User: A lone tryptophan sits in the middle of the site on my target, a putative HTH-type transcriptional regulator from Desulfovibrionaceae.

The target sequence is: MDGTELVMVPLVQARLAAGSGSFESSGEVNGRYAFRNEFLSRRGNPAQMVLMRVAGDSMEPKIENDDTVLIDQSQREPRPGQVYAIGVEDMVYLKMIDTLPGKMLLKSYNPAYPPIEVDIEGDLVHGVRIIGHVVWVGRELP

The starting minibinder is: GDDERALLAEAVRWAEANPEEARPRRFRGIPLYPDEDYDEDDRYMYIYSEEELRRVLEAYRELRRR

Backbone model:
Amino acid sequence: MDGTELVMVPLVQARLAAGSGSFESSGEVNGRYAFRNEFLSRRGNPAQMVLMRVAGDSMEPKIENDDTVLIDQSQREPRPGQVYAIGVEDMVYLKMIDTLPGKMLLKSYNPAYPPIEVDIEGDLVHGVRIIGHVVWVGRELP
Amino acid sequence: GDDERALLAEAVRWAEANPEEARPRRFRGIPLYPDEDYDEDDRYMYIYSEEELRRVLEAYRELRRR
């Protein structure tokens, strides 16, 4: 392994601080995890990245419960067909984004979850906001 | 400082070459996007918590001590 510089990435819960777009402090649980700087830099801005554990089945079969996602909060512009962390009220969900004129579709890989249309005028009109781009998914091996 | 970062990098390289002793946690990358480039280094990664890094570094220091 030639990537020698390590960057610590915080593990956060899928929950936002009350009334804000910022993740709650993660210092109570696993803290921070080391990634090679080269790996992170190829995917975005390491200083704006967080890890989050996946809960639930809305993105199955592609992303499974207990997978870990790496989210780059500096990438909040929707790109069709890509997966983002989406804040709704105080919770964070993973959705694939599609765009229409003046609207955004929030889609799940799991077809049991229908797409949700969101008007994108005034980012906070419906309490929905893009938190960051999912740039990597990891599944722990035994 | 810089010396500490260099020693940490050495310790991590040692741990990944000696998984039976260091017992690092390993993750498989799951490709999300059709053109995503996952080579061998991205497909299987060792990821360390801060506590695990401290333990790896301490074990490496013991190994290097005479």

How do they fit together?

Reply: That tryptophan, target Trp136, touches binder Phe27, Met45 and Ile47. One binder segment pairs with the target's backbone from Val137 to Leu141, and another hydrogen-bonds to the backbone of target Arg32 and Ala34. All structures and binding outcomes here are computed, and none has been tested by experiment.

User: Binder Leu8 rests against target Leu6, and binder Arg25 forms a salt bridge with target Glu140. Is the mutant with p.Leu8Val and p.Arg25Asp predicted to bind more strongly or weakly than the start?

Reply: More weakly, by prediction. The shorter valine only grazes target Leu6, and the aspartate puts a negative charge beside target Glu140. Reduced packing and charge repulsion could both contribute.

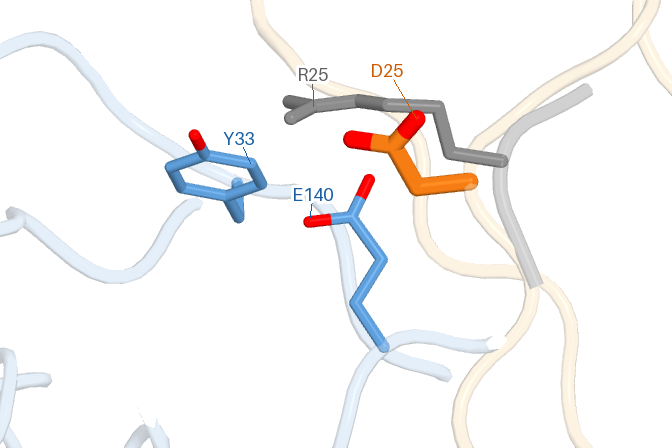
Binder p.Arg25Asp, with the old side chain gray, the new one orange, and target Tyr33 and Glu140 blue. Throughout, dashed lines are the polar contacts of just the one model drawn; only those that persist from model to model count as bonds in the text.

User: Binder Arg26 touches target Leu141 and pairs with its backbone, while binder Ile47 nestles against target Tyr33, Phe35 and Trp136. Is p.Arg26Val with p.Ile47Tyr an upgrade?

Reply: No, it's a predicted downgrade. Valine keeps the arginine's contacts, but the new tyrosine touches only target Tyr33. Binder Pro31 also loses its hydrogen bond to target Lys62, and binder Glu50 its contact with target Met8. Tyrosine may fit the aromatic patch less well than compact isoleucine.

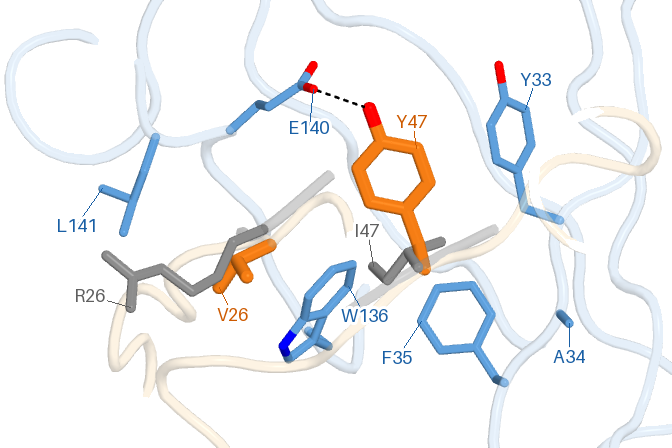
Binder p.Ile47Tyr and p.Arg26Val, with target Tyr33, Phe35, Trp136 and Leu141.

User: Binder Arg26 lies against target Leu141, whereas binder Asp41, in a loop, has no steady partner. Following p.Arg26Met and p.Asp41Ile, how does binding compare?

Reply: It is predicted to be comparable, so the starting design stays. Methionine keeps both contacts with target Leu141 and isoleucine finds no partner, while binder Leu32 slips off target Val83. Position 26 probably tolerates substitution because its hydrogen bond uses the backbone.

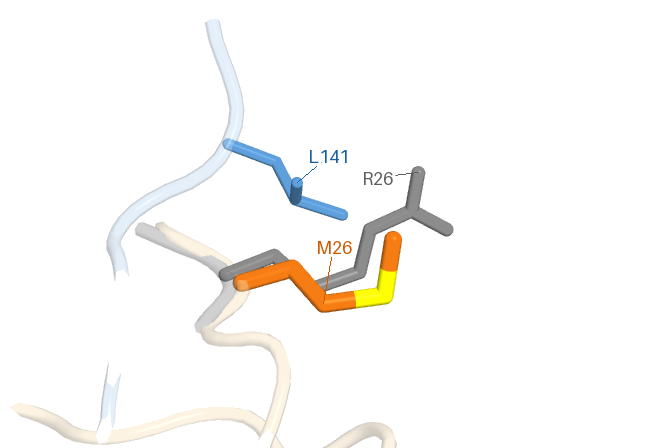
Binder p.Arg26Met beside target Leu141.

User: Binder Tyr48, in a loop, makes a backbone hydrogen bond with target Ala34. In which direction, if any, does p.Tyr48Phe move binding?

Reply: Upward: predicted binding improves, making this the best design so far. The backbone bond remains, and elsewhere binder Arg25 now packs against target Glu140. The local contacts don't explain why removing the hydroxyl helps. Later mutants carry Phe48.

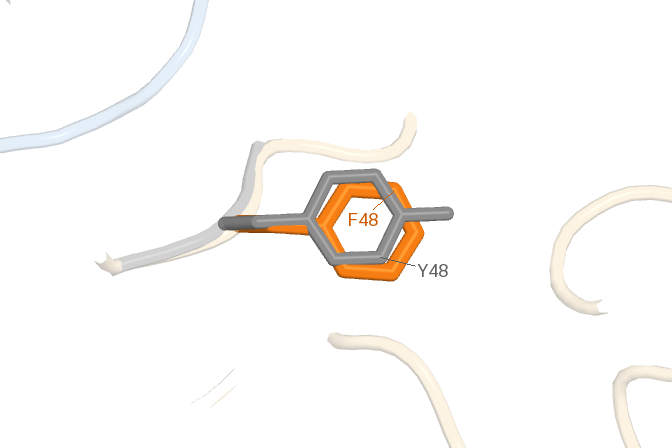
Binder p.Tyr48Phe, with no target residue near enough to draw.

User: Binder Met45 sits on a strand against target Phe35, Phe39 and Trp136, and binder Leu53, in the second helix, touches target Met8. My colleague thinks p.Met45Phe with p.Leu53Lys binds more poorly. Is that so?

Reply: Yes, predicted binding is far worse. The mutant has no reliable placement on the target, so its contacts can't be read. A rigid ring may crowd the aromatic patch, or lysine may bring a charge onto a nonpolar surface.

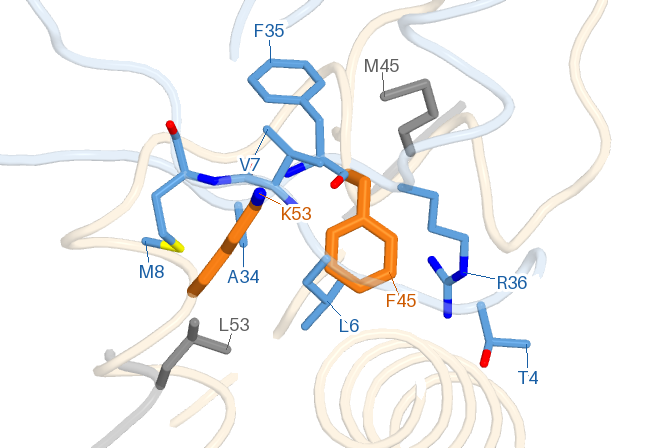
Binder p.Met45Phe and p.Leu53Lys laid onto the earlier design's pose, with target Leu6, Met8, Ala34 and Phe35.

User: Binder Arg5 and Arg13, in the first helix, make no lasting target contact. Does p.Arg5Gln with p.Arg13Asp improve or worsen binding?

Reply: Neither; the prediction looks neutral, and the pair is dropped. Glutamine touches target Glu5 and hydrogen-bonds to the backbone of target Leu6, which binder Val12 now contacts too. Aspartate forms a salt bridge with target Arg36. These polar contacts may only repay the cost of displacing water.

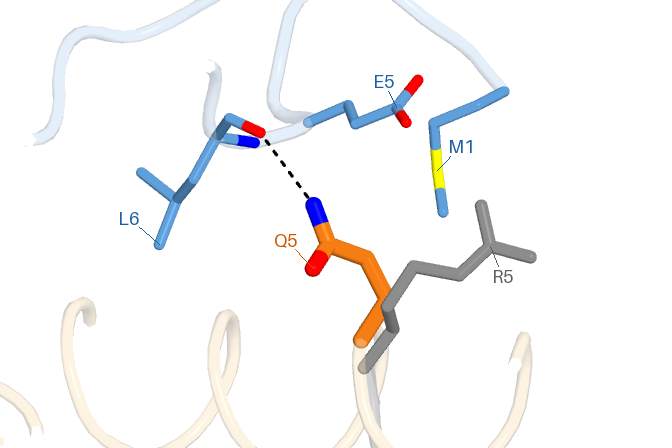
Binder p.Arg5Gln, with target Met1, Glu5 and Leu6.

User: Binder Tyr33, in a loop, leans on target Gln82 and hydrogen-bonds to target His133 and the backbone of target Val83 and Val134. Binder Ser49 touches the target's own Tyr33. Does p.Tyr33Leu with p.Ser49Lys make a stronger or weaker binder?

Reply: Neither; it is computed to be on par with the best design so far. Both new residues keep the packing partners, but leucine gives up the hydrogen bonds. Those bonds may add little, unless lysine compensates.

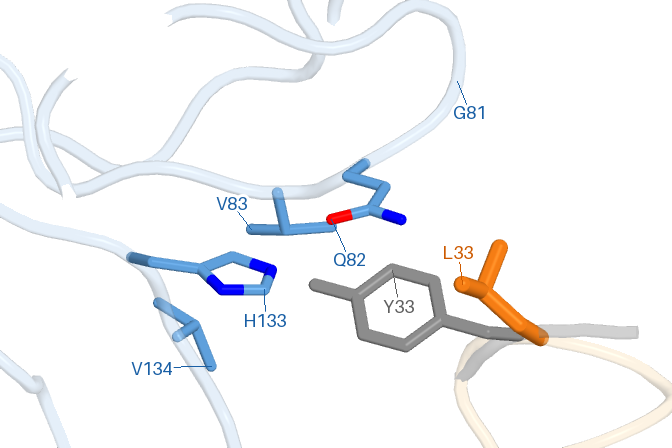
Binder p.Tyr33Leu, with target Gln82, Val83, His133 and Val134.

User: Binder Tyr38 reaches from a loop to target Trp136. Is p.Tyr38Phe an upgrade?

Reply: No, the prediction is a sideways move. Phenylalanine leaves the tryptophan and just brushes target Arg43, suggesting that this particular contact with Trp136 is dispensable.

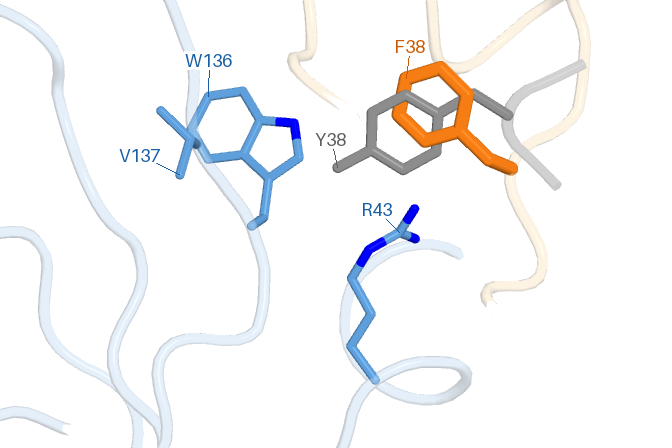
Binder p.Tyr38Phe, with target Arg43, Trp136 and Val137.

User: Binder Asp42 touches target Phe39 and forms salt bridges with target Arg42 and Arg43. Binder Ile47 meets target Tyr33, Phe35 and Trp136. After the loop changes p.Asp42Lys and p.Ile47Gln, how does binding compare?

Reply: It is predicted to be far worse than in the best design so far. Lysine holds no steady contact, and glutamine loses target Trp136. Binder Met45 and Glu50 come away from target Phe35 and Met8 respectively, though binder Val12 gains target Leu6. The arginines probably repel lysine, and a polar amide may suit the aromatic patch poorly, but the two effects can't be separated.

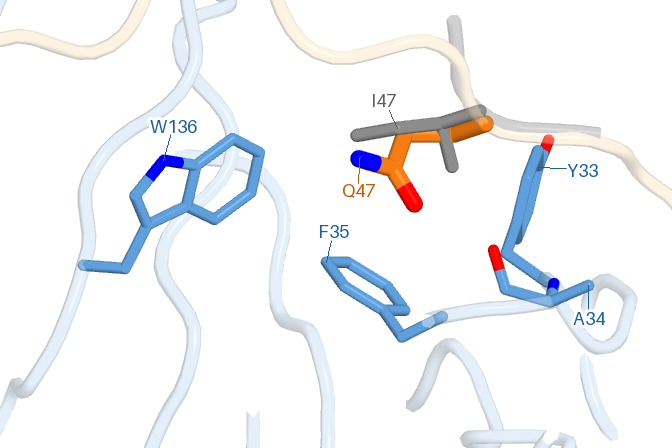
Binder p.Ile47Gln, with target Tyr33, Ala34, Phe35 and Trp136.

User: Binder Arg5 has no steady partner, and binder Leu53 rests on target Met8. Which way, if at all, does binding move with p.Arg5Tyr and p.Leu53Asn?

Reply: Downward: predicted binding deteriorates sharply. Both new residues only skim target Met8, and asparagine also grazes target Arg32. Binder Glu50 loses Met8, while binder Val12 gains target Leu6. Both mutants with a polar residue at binder position 53 fare badly, which suggests a need for hydrophobic packing, though neither isolates that change.

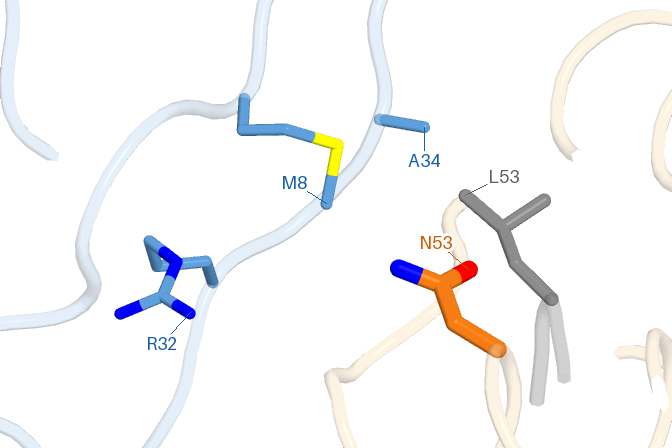
Binder p.Leu53Asn, with target Met8, Arg32 and Ala34.

User: Binder Tyr33 touches target Gln82 and hydrogen-bonds to target Val83, His133 and Val134. My colleague expects poorer binding from p.Tyr33Phe. What is your opinion?

Reply: Predicted binding is comparable, so I'd disagree. The ring stays against target Gln82 without the hydrogen bonds. As with leucine here, those bonds seem to bring little net benefit.

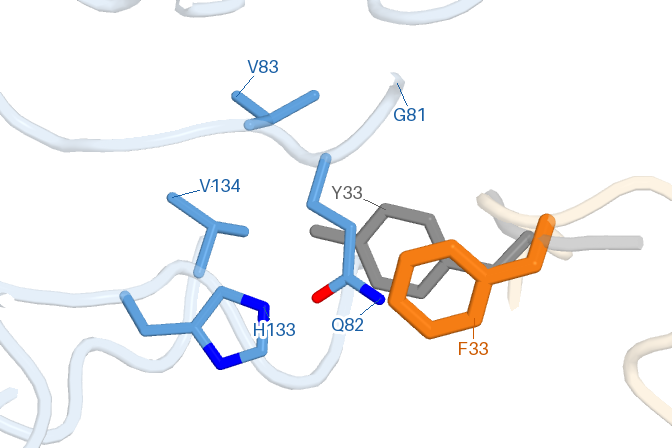
Binder p.Tyr33Phe, with target Gln82, Val83, His133 and Val134.

User: In the binder's first strand, Arg26 pairs with target Leu141, and Gly29 hardly reaches target Trp136 and Val137. Does p.Arg26Glu with p.Gly29Ser improve or worsen binding?

Reply: It improves predicted binding, and both changes join the best design so far. Glutamate keeps the contacts with target Leu141, and serine hydrogen-bonds to target Trp136. Binder Leu32 gains target Tyr109, and binder Asp42 trades target Arg43 for Arg36. Binder Glu16 loses its salt bridge to that Arg36, and binder Met45 loses target Phe35. Serine may anchor the strand, and glutamate may suit a neighborhood rich in arginines, but neither change is tested alone.

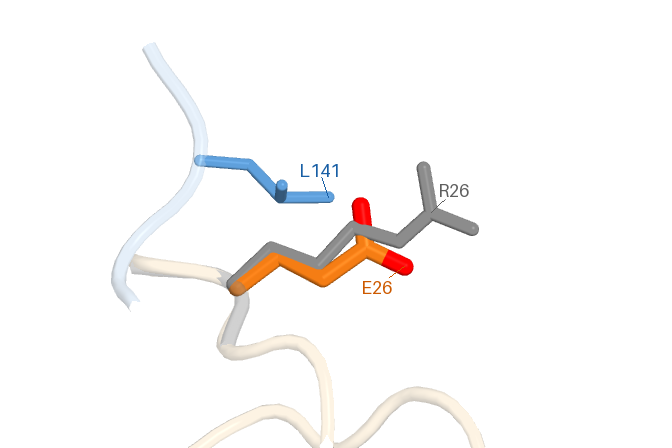
Binder p.Arg26Glu beside target Leu141.

User: Binder Ile30 lies against target Val137 and Arg139, pairing with the valine's backbone, while binder Phe48 pairs with target Ala34. Is the mutant with p.Ile30Val and p.Phe48Leu stronger or weaker?

Reply: Weaker, according to the prediction. Both residues keep their partners, so the contacts don't explain the loss. The smaller side chains might pack less snugly or support the binder's loops less well.

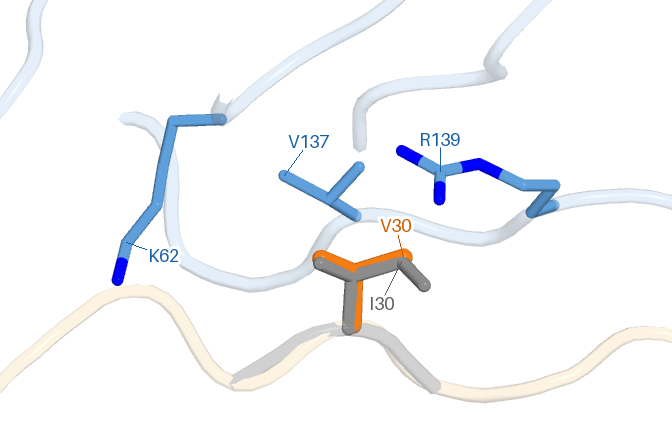
Binder p.Ile30Val, with target Lys62, Val137 and Arg139.

User: Binder Phe27, on the first strand, covers target Gly138, Arg139 and Glu140. Is p.Phe27Tyr an upgrade?

Reply: No, it's computed as a sideways move. Tyrosine keeps target Arg139 and Glu140 but loses Gly138. The ring probably does the useful work, since the added hydroxyl finds no hydrogen bond on the target.

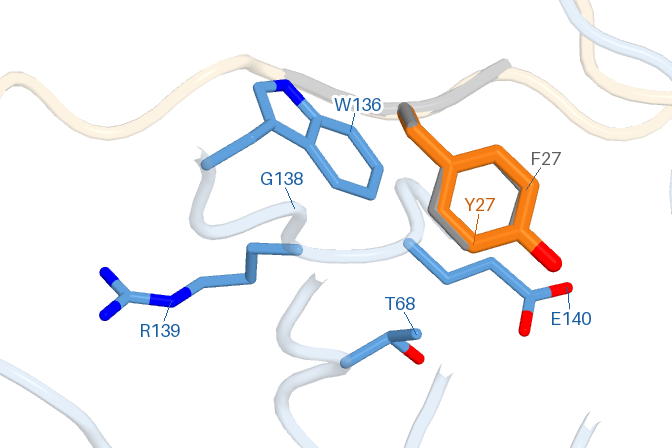
Binder p.Phe27Tyr, with target Gly138, Arg139 and Glu140.

User: Binder Phe27 covers that same stretch, and binder Asp42 meets target Arg36, Phe39 and Arg42. Following p.Phe27Tyr and p.Asp42Glu together, how does binding compare?

Reply: The mutant is expected to bind comparably. Tyrosine again loses target Gly138, while glutamate keeps target Phe39 and bridges to target Arg42 and Arg43. Binder Glu16 regains target Arg36, but binder Arg25 loses target Glu140. The salt bridges seem to rearrange without net gain.

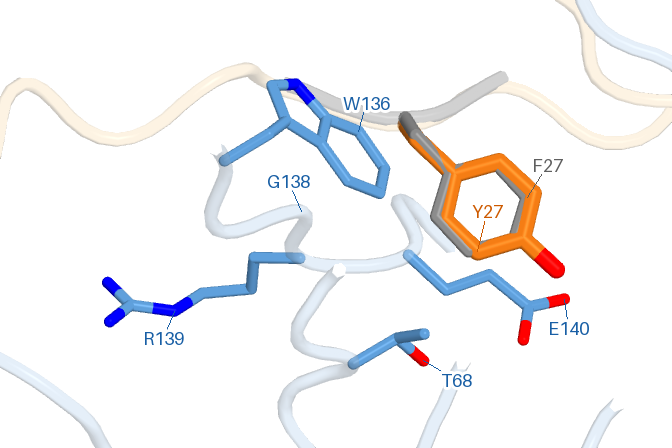
Binder p.Phe27Tyr, with target Thr68, Trp136, Gly138, Arg139 and Glu140.

User: Binder Ala9, in the first helix, has no stable target contact. Does p.Ala9Gly shift binding in either direction?

Reply: No shift is predicted. Glycine makes no stable contact either, and although it tends to loosen helices, this position appears to tolerate it.

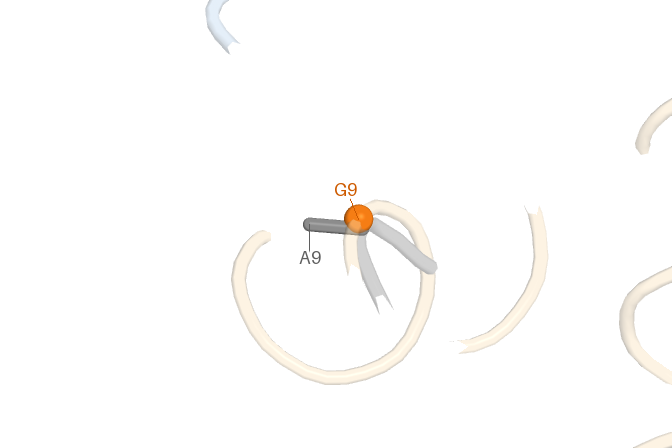
Binder p.Ala9Gly, with no target residue near enough to draw.

User: Binder Ala9 has no partner, while binder Asp42 engages target Arg36, Phe39 and Arg42. Does p.Ala9Gly with p.Asp42Glu bind more poorly, as my colleague thinks?

Reply: No, modelled binding is comparable. Glycine remains unengaged, and glutamate touches target Phe39 and bridges to target Arg42 and Arg43, while binder Glu16 picks up target Arg36. Since the glycine alone is neutral, either acidic side chain seems to serve at binder position 42.

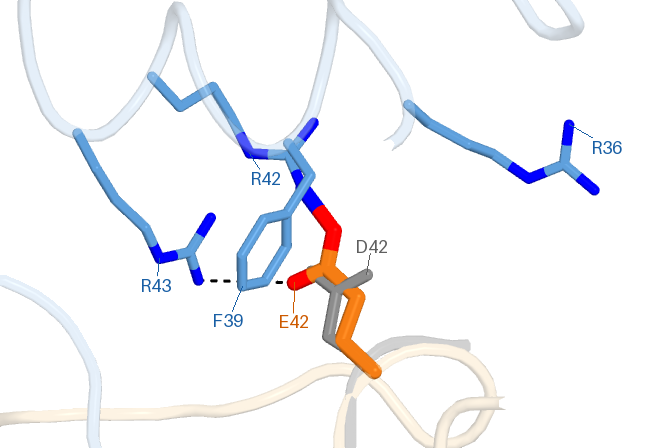
Binder p.Asp42Glu, with target Arg36, Phe39, Arg42 and Arg43.

User: Which design comes out best overall?

Reply: The one carrying p.Arg26Glu, p.Gly29Ser and p.Tyr48Phe. It is predicted to bind far better than the start, with a confidently modelled interface.

Its sequence is: GDDERALLAEAVRWAEANPEEARPREFRSIPLYPDEDYDEDDRYMYIFSEEELRRVLEAYRELRRR

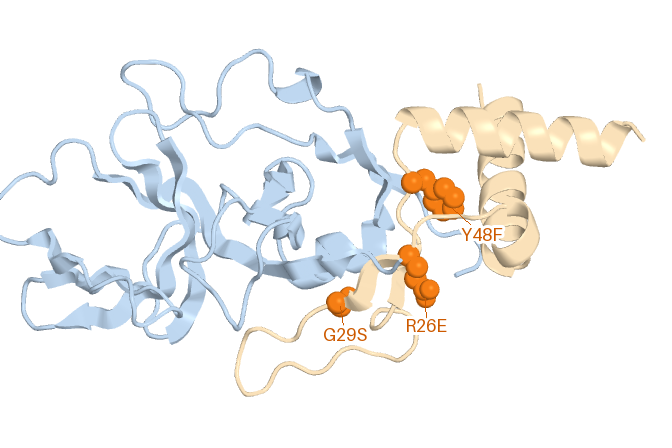
The whole final complex, with the target pale blue, the binder pale orange, and side chains that differ from the start as orange spheres.

User: What does this target want from a binder?

Reply: The predictions favor backbone pairing supported by hydrophobic packing. Binder positions 26, 28 and 30 pair with target Leu141, Arg139 and Val137, and binder positions 48 and 50 with target Ala34 and Arg32. Binder Met45 and Ile47 cover the aromatic patch around target Trp136, binder Leu53 covers target Met8, and binder Leu32, never varied, sits among target Ile63, Val83 and Val134.

On the binder, they also favor an acid at 42 facing the target's arginines, phenylalanine at 48, and glutamate at 26 together with serine at 29. Either phenylalanine or tyrosine serves at 27 and 38, and position 33 tolerates losing its hydrogen bonds.

The binder changes to avoid all come from paired mutants, so individual blame is uncertain. The largest predicted losses accompany lysine or asparagine at 53, phenylalanine at 45, and lysine at 42 with glutamine at 47. The predictions also disfavor mutants with tyrosine at 47, with an acid at 25 beside target Glu140, or with trimmed side chains at 8, or at 30 and 48 together.